Side-chain replacements in a nanobody designed against a tail assembly chaperone

The target was a tail assembly chaperone, or possibly one domain of it, with this sequence: MADKPNVQLNLANLRKEVKKAEVLKMAVSGSKVITFPDIHAMESTKAEEIFAKLNQNSTNWTFIAKWLSAEDVQLLKAEKLSVIELEIVIKRALGYYEGVYGNAGEDTASAS

The site was largely helical and mixed hydrophobic with polar side chains. The starting binder was this nanobody: QVQLQESGGGLVQPGGSLRLSCAASGFKFQYFTMSWVRQAPGEGREWVSYIRAEDDRTYYADSVKGRFTIARDNVKNTLYLLMDSLKSDDTAVYYCARPRSPFRSRSRNEDRYVWGQGTQVTVSS

Modelled complex:
């Protein structure tokens, strides 16, 4: 009896509780689409590496290269965004997910 | 290393004004929604104001609306709280707060934030 530990959590059941946000997609030139992955839905070690770029005051392209797929980074570079344009894109992409998760654990009906 | 340092507090008479500053370093300040939170003696923390990274949209608690103005300077990495028409009820330690994730900027859970040390504001006649 004492040889088998009690189990109070089941990972498979905890995974079923997770809700997925709709992933942000942005139209770019040539009818192509760039995906901004949901960092909170990634494997936690990868998410920590991406957040570390913000916490290390890294360059915008260092942060983007860690966040987006290599193919999508190249598509975004091909747009030849100005410094201001790239900052707006990053702010809107982060703001989209802030809108999804910013009120986590709260009912947003009274805020709308 | 993420750091937040508040300054600009002090003693002021009712009806007076103060400007609080929060110097931020060690992170990409422009991508984080930033908040001012105050705590009066014997009270819980009150969320006073925030300013969104995305579009600088602001929020104010009803208790300070029309009297306080939040602003940010992304070149100087500094958050401001301009306080006018101060009342005795505004006496508190004022904290600058940054969410640990840019996605969770409006949670009221204190563990989800990086906090400054605070600056004391005292309004007394």
């Amino acid at each position: 009896m004492a040889d088998k530990p009690n189990v109070q959590l089941n990972l498979a059941n905890l995974r079923k509780e997770v809700k997925k946000a709709e992933v942000l997609k942005m139209a770019v030139s040539g009818s192509k689409v760039i995906t901004f992955p949901d960092i909170h839905a990634m494997e936690s070690t990868k998410a920590e590496e991406i957040f570390a770029k913000l916490n290390q005051n890294s360059t915008n392209w260092t942060f983007i290269a860690k966040w987006l797929s290599a193919e999508d980074v190249q598509l975004l570079k091909a747009e030849k965004l100005s410094v201001i344009e790239l900052e707006i894109v990053i702010k809107r992409a982060l703001g989209y997910y802030e809108g999804v998760y910013g009120n986590a654990g709260e009912d947003t009906a009274s805020a709308s | 290393q993420v750091q937040l340092q508040e300054s600009g507090g002090g003693l002021v008479q009712p009806g007076g004004s103060l400007r609080l500053s929060c110097a931020a370093s060690g992170f990409k300040f422009q991508y984080f929604t930033m908040s001012w939170v105050r705590q009066a003696p014997g009270e819980g923390r009150e969320w006073v104001s925030y300013i969104r990274a995305e579009d600088d949209r602001t929020y104010y608690a009803d208790s300070v609306k029309g009297r306080f103005t939040i602003a940010r300077d992304n070149v100087k990495n500094t958050l401001y709280l301009l306080m006018d028409s101060l009342k005795s009820d505004d006496t508190a330690v004022y904290y600058c707060a940054r969410p640990r994730s840019p996605f969770r900027s409006r949670s009221r859970n204190e563990d989800r934030y990086v906090w400054g040390q605070g600056t004391q504001v005292t309004v007394s006649s």

All structures were modeled, and every ranking was a prediction drawn from them, not a measurement. Residues are numbered sequentially along each chain, not by an antibody scheme. Each candidate was made from and compared with the reference, the best binder so far, and its replacements were kept only if it ranked higher.

The first candidate had asparagine in place of Gly26 and valine in place of Phe27, a CDR1 residue resting against target Asn55. It ranked lower. Both new residues, like the glycine, only grazed the target around Asn55, so the ring's packing may have been missed.

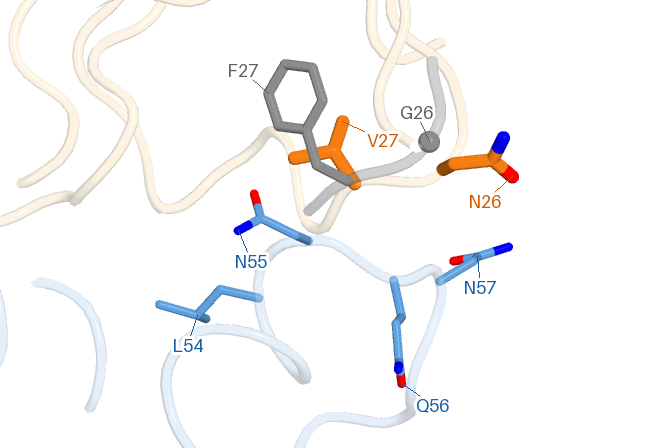
Asn26 and Val27 (orange) over the old residues (gray), with target Leu54, Asn55, Gln56 and Asn57 (blue). Each close-up shows one of several predicted models, with close polar atoms joined by dashes; some don't hold up in repeat predictions, and the text doesn't count them.

Next came lysine in place of Tyr31 and glutamate in place of Ala53. The tyrosine had hydrogen-bonded to target Asn60 and contacted Glu87, Ile90, Lys91 and Leu94, while the alanine hardly reached Lys91. This candidate ranked far lower and could not be docked reliably. Losing the broad aromatic contact was a plausible cause, though neither replacement was tested alone.

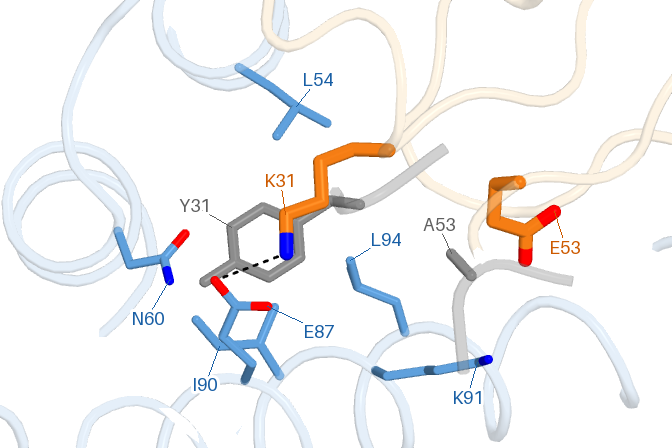
Replacements Lys31 and Glu53, with target Asn60, Glu87, Ile90, Lys91 and Leu94.

Glutamate in place of Phe32, which touched target Leu54, was paired with isoleucine in place of Ser105, which hydrogen-bonded to target Glu98. The pair ranked lower. The binder shifted, Glu32 found no stable partner, and Ile105 met target His40 and Tyr101. Either lost interaction could have mattered.

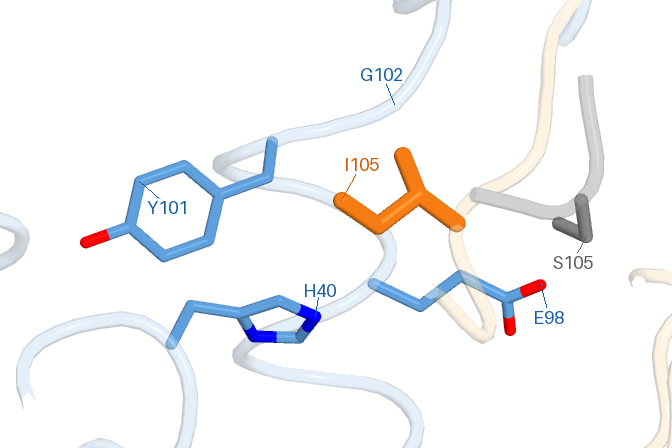
Ile105 replacing Ser105, the old binder superposed on the new pose, with target His40, Glu98 and Tyr101.

Leucine in place of Phe27, beside target Asn55, came with alanine in place of Pro102, a CDR3 residue lying against target Phe51 and Leu54. The result ranked lower. In a shifted pose, Leu27 still met Asn55, but Ala102 seemed too small to cover the hydrophobic patch.

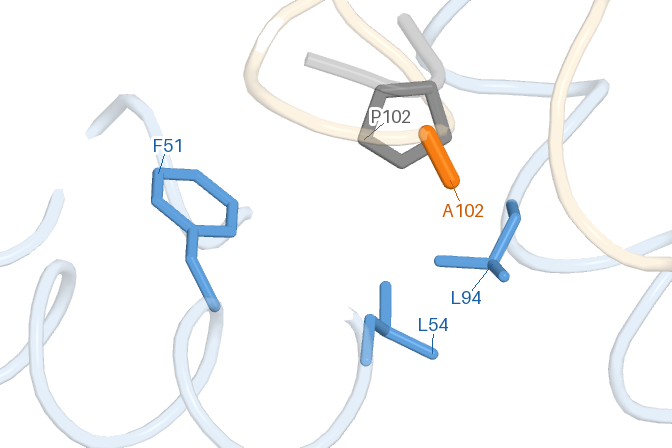
Ala102 replacing Pro102, with target Phe51, Leu54 and Leu94.

In CDR2, phenylalanine in place of Glu54 removed a side chain that touched target Gly95 and formed a salt bridge with Arg92. The ranking was essentially unchanged. The ring lay against target Lys91 and Gly95, perhaps making up in packing for the lost charge pair.

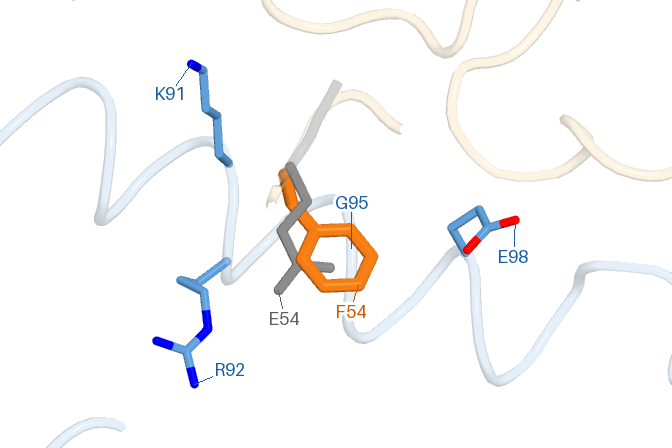
Phe54 replacing Glu54, with target Lys91, Arg92 and Gly95.

Valine in place of Pro102 altered the contact with target Phe51 and Leu54. This candidate ranked about level with the reference. Valine reached both residues, suggesting that a similarly sized nonpolar side chain could stand in for proline.

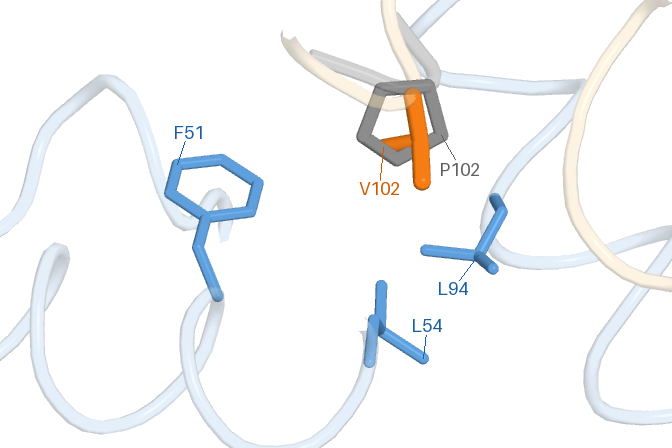
Val102 replacing Pro102, with target Phe51, Leu54 and Leu94.

Phenylalanine in place of Glu54, the partner of target Arg92, was then combined with aspartate in place of Ser101, which hydrogen-bonded to target His40. The combination ranked higher and became the reference. Phe54 again met target Lys91 and Gly95, while Asp101 kept the hydrogen bond and added packing against His40 and Phe51. Since Phe54 alone had made little difference, the aspartate probably supplied the gain, its carboxylate suiting the histidine.

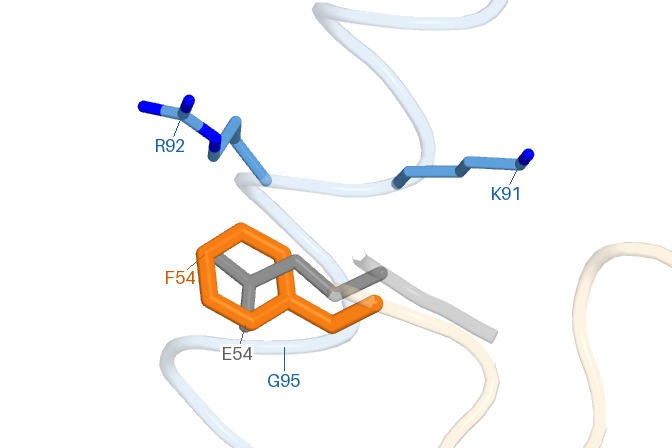
Phe54 replacing Glu54, beside target Lys91, Arg92 and Gly95.

Asparagine in place of Phe32, a contact of target Leu54, accompanied alanine in place of Thr58, which had no consistent partner. This design ranked far lower. Neither new residue engaged the target, and binder Gln30 and Thr33 lost hydrogen bonds to target Glu87 and Glu98, respectively. The ring may have helped to position CDR1.

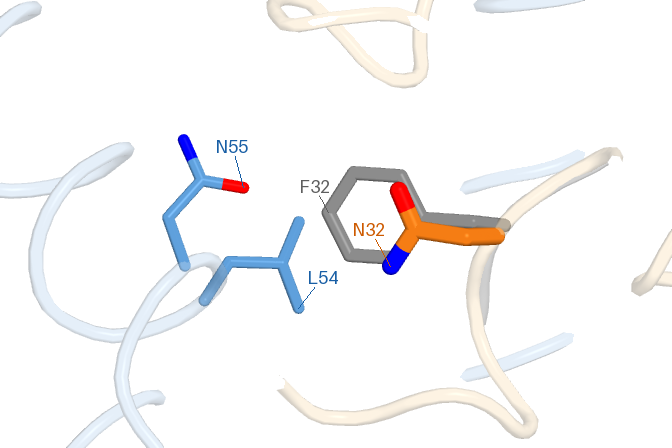
Asn32 replacing Phe32, with target Leu54 and Asn55.

Another candidate had isoleucine in place of Thr33, which hydrogen-bonded to target Glu98, and tyrosine in place of the unengaged Thr58. It ranked about the same. Tyr58 skimmed the target's C-terminus, while Ile33 leaned on Glu98 and binder Arg52 formed a salt bridge with it, possibly offsetting the lost bond.

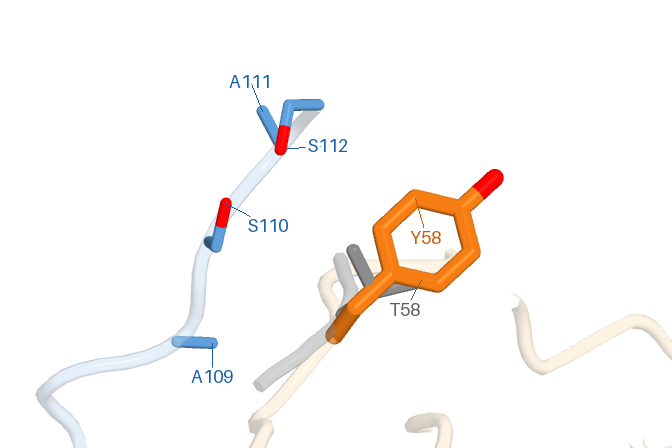
Tyr58 replacing Thr58, with target Ala109 through Ser112.

Glycine was introduced in place of both Asp56 and Pro99, neither of which contacted the target consistently. The candidate ranked far lower, and its position on the target was uncertain. Direct contacts did not explain this, but the glycines may have made CDR2 and CDR3 too flexible.

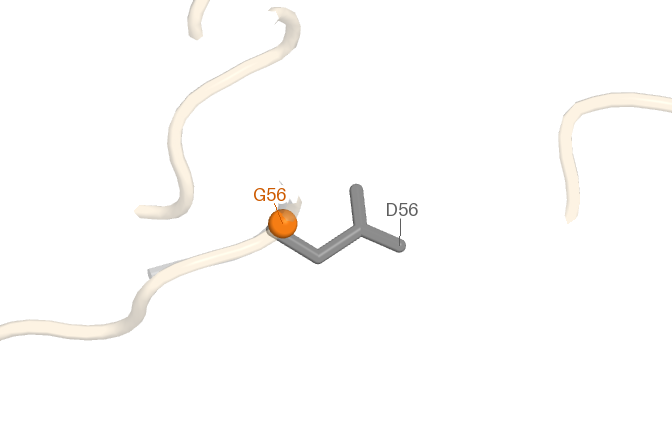
Gly56 replacing Asp56, with no target residue near enough to show.

In CDR3, asparagine in place of Arg98 came with tyrosine in place of Arg106. The former arginine had hydrogen-bonded to target Asn55, the latter to target Asn103 and the Gly102 backbone. A lower rank followed. The shorter Asn98 scarcely reached Asn55, and Tyr106 packing against target Glu98 and Asn103 apparently did not repay the lost bonds.

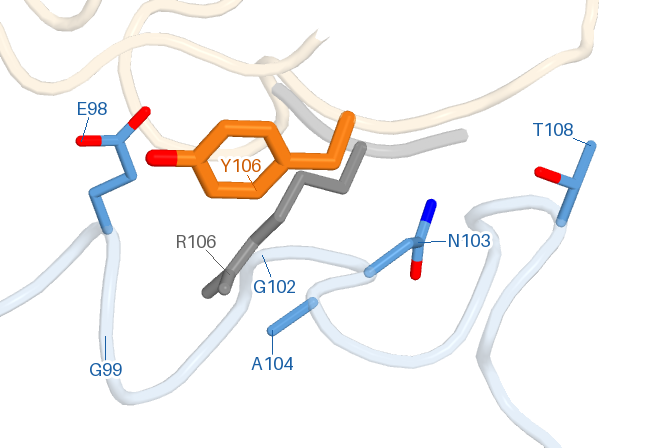
Tyr106 replacing Arg106, with target Glu98, Gly102 and Asn103.

Isoleucine in place of Gln30, which hydrogen-bonded to target Glu87 and touched Lys91, was tried with valine in place of Pro102, then against target Phe51. This candidate ranked higher, and both replacements were kept. Ile30 rested on target Glu87 and Val102 on target Leu54. Valine's earlier neutrality pointed toward isoleucine or the combination, although the reference had since changed.

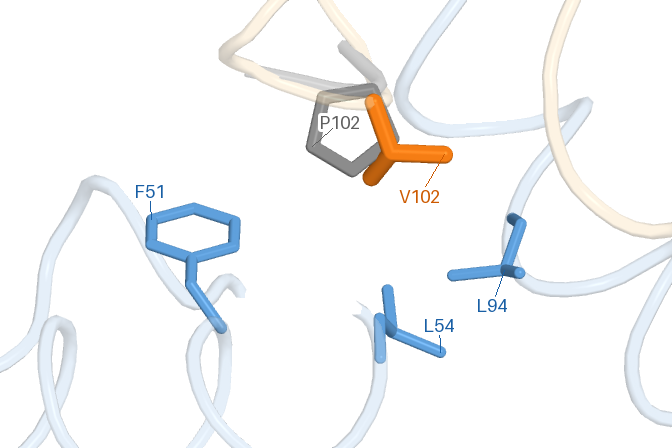
Val102 replacing Pro102, beside target Phe51, Leu54 and Leu94.

Histidine in place of Arg52, which just reached target Glu98, was joined by alanine in place of Val102, a contact of target Leu54. Together they ranked lower. His52 remained marginal and Ala102 largely withdrew from Leu54, again suggesting that a methyl group was too small there.

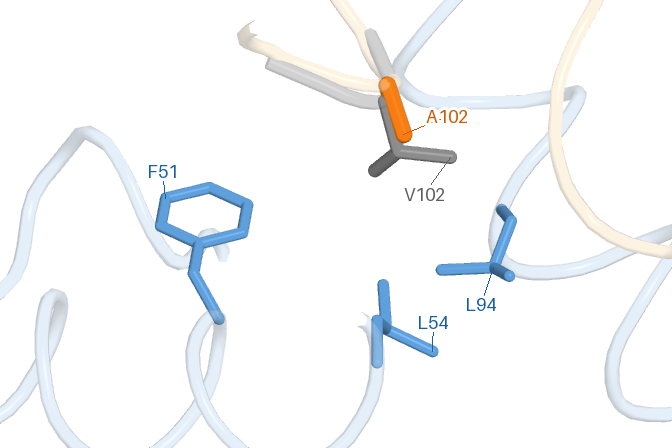
Ala102 replacing Val102, with target Phe51, Leu54 and Leu94.

Serine in place of Asp101, the hydrogen-bond partner of target His40, restored the starting residue. The reversion ranked far lower. In this setting serine made no lasting contact, and binder Arg104 also left His40. This single replacement supported the inference that aspartate anchored CDR3 at the histidine.

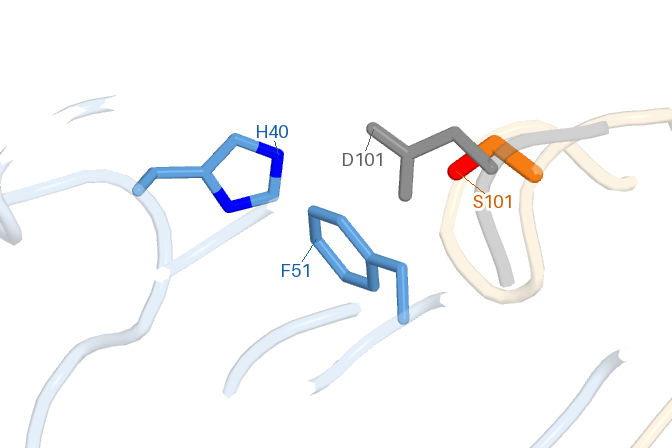
Ser101 replacing Asp101, with target His40 and Phe51.

Tryptophan in place of Arg104 changed a residue lying along target His40 and Tyr101. It ranked lower. The indole merely brushed target Gly102, perhaps being too rigid to follow the path of the flexible arginine.

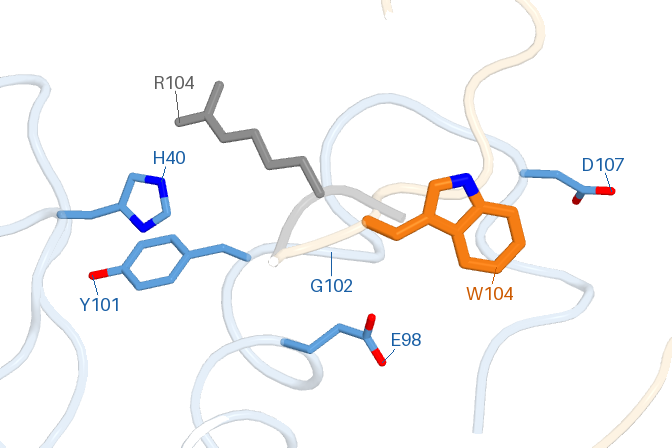
Trp104 replacing Arg104, with target His40, Tyr101 and Gly102.

Leucine in place of Phe103 was combined with phenylalanine in place of Arg106. Phe103 had sat among target Ile39, His40, Phe51, Leu94, Tyr97 and Glu98, and Arg106 against target Gly102. The candidate ranked lower. Leu103 no longer reached Ile39 or Glu98, and Phe106 moved to target Glu106 and Asp107. An underfilled pocket was one possible cause.

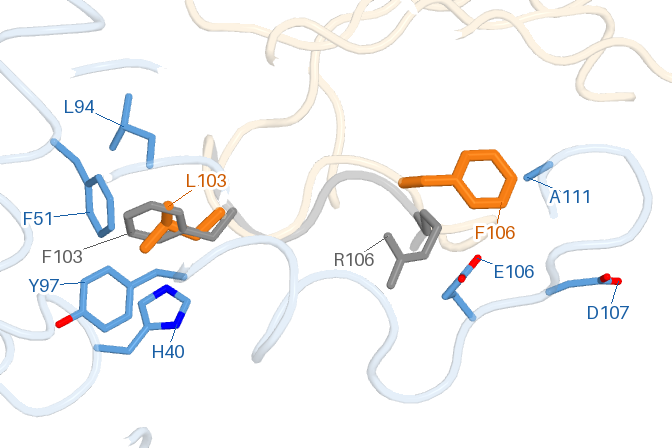
Replacements Leu103 and Phe106, with target His40, Phe51, Leu94, Tyr97, Glu106 and Asp107.

Methionine was tried in place of Lys28, which touched target Leu54 and Asn57 and hydrogen-bonded to the backbones of Leu54 and Ser58. Ranking higher, this became the reference. Met28 kept the backbone bond to Leu54 and nestled against target Leu54, Ser58 and Phe63, while binder Gly26 gained a backbone bond to target Gln56. An uncharged, flexible chain probably suited this partly hydrophobic spot.

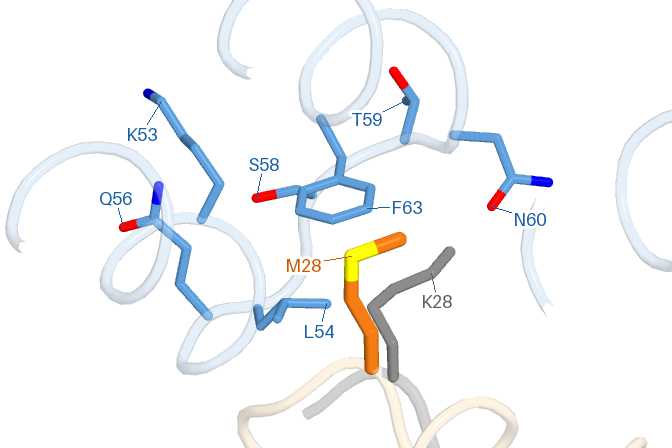
Met28 replacing Lys28, with target Leu54, Gln56, Ser58 and Phe63.

Tyrosine in place of Met28, beside target Leu54, Ser58 and Phe63, was paired with leucine in place of Asp101, which engaged target His40 and Phe51. The pair ranked far lower and yielded no dependable binding geometry. Crowding by tyrosine, loss of the histidine hydrogen bond, or both may have been responsible.

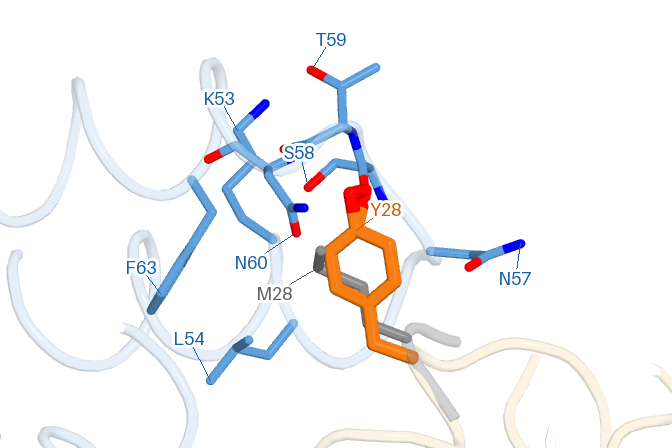
Tyr28 replacing Met28, with target Leu54, Ser58 and Phe63.

The best design carried Met28, Ile30, Phe54, Asp101 and Val102. It ranked far higher than the start, had a confidently predicted interface, and had this sequence: QVQLQESGGGLVQPGGSLRLSCAASGFMFIYFTMSWVRQAPGEGREWVSYIRAFDDRTYYADSVKGRFTIARDNVKNTLYLLMDSLKSDDTAVYYCARPRDVFRSRSRNEDRYVWGQGTQVTVSS

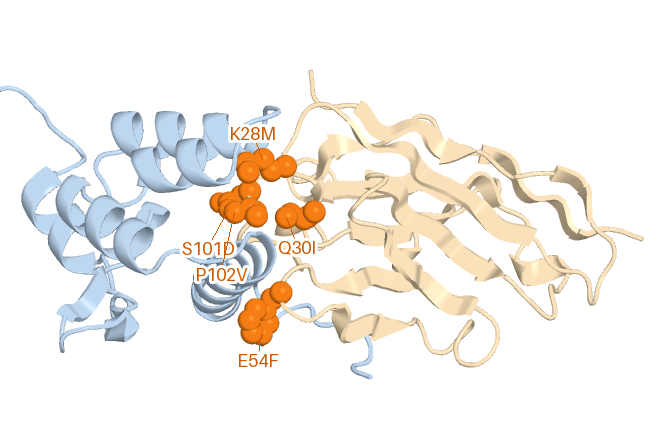
The final complex, with the target pale blue, the binder pale orange and the replaced side chains as orange spheres.

The predictions favored an interface carried mainly by CDR1 and CDR3. In CDR1, they preferred a flexible nonpolar residue at 28, against target Leu54 and Phe63, and aromatic rings at 27, 31 and 32. In CDR3, they favored aspartate at 101 facing target His40, valine or proline at 102, phenylalanine at 103 in the pocket lined by target Ile39, Phe51, Leu94 and Tyr97, and arginines at 98, 104 and 106. Binder Thr33 and Ser105 offered hydroxyls to target Glu98, and binder positions 30 and 54 accepted hydrophobic residues.

The predictions argued against serine at 101 and tryptophan at 104, each tested alone. Less certainly, because these replacements came in pairs, they disfavored lysine at 31, polar residues at 32, alanine at 102, aromatics at 106, and glycines at 56 and 99.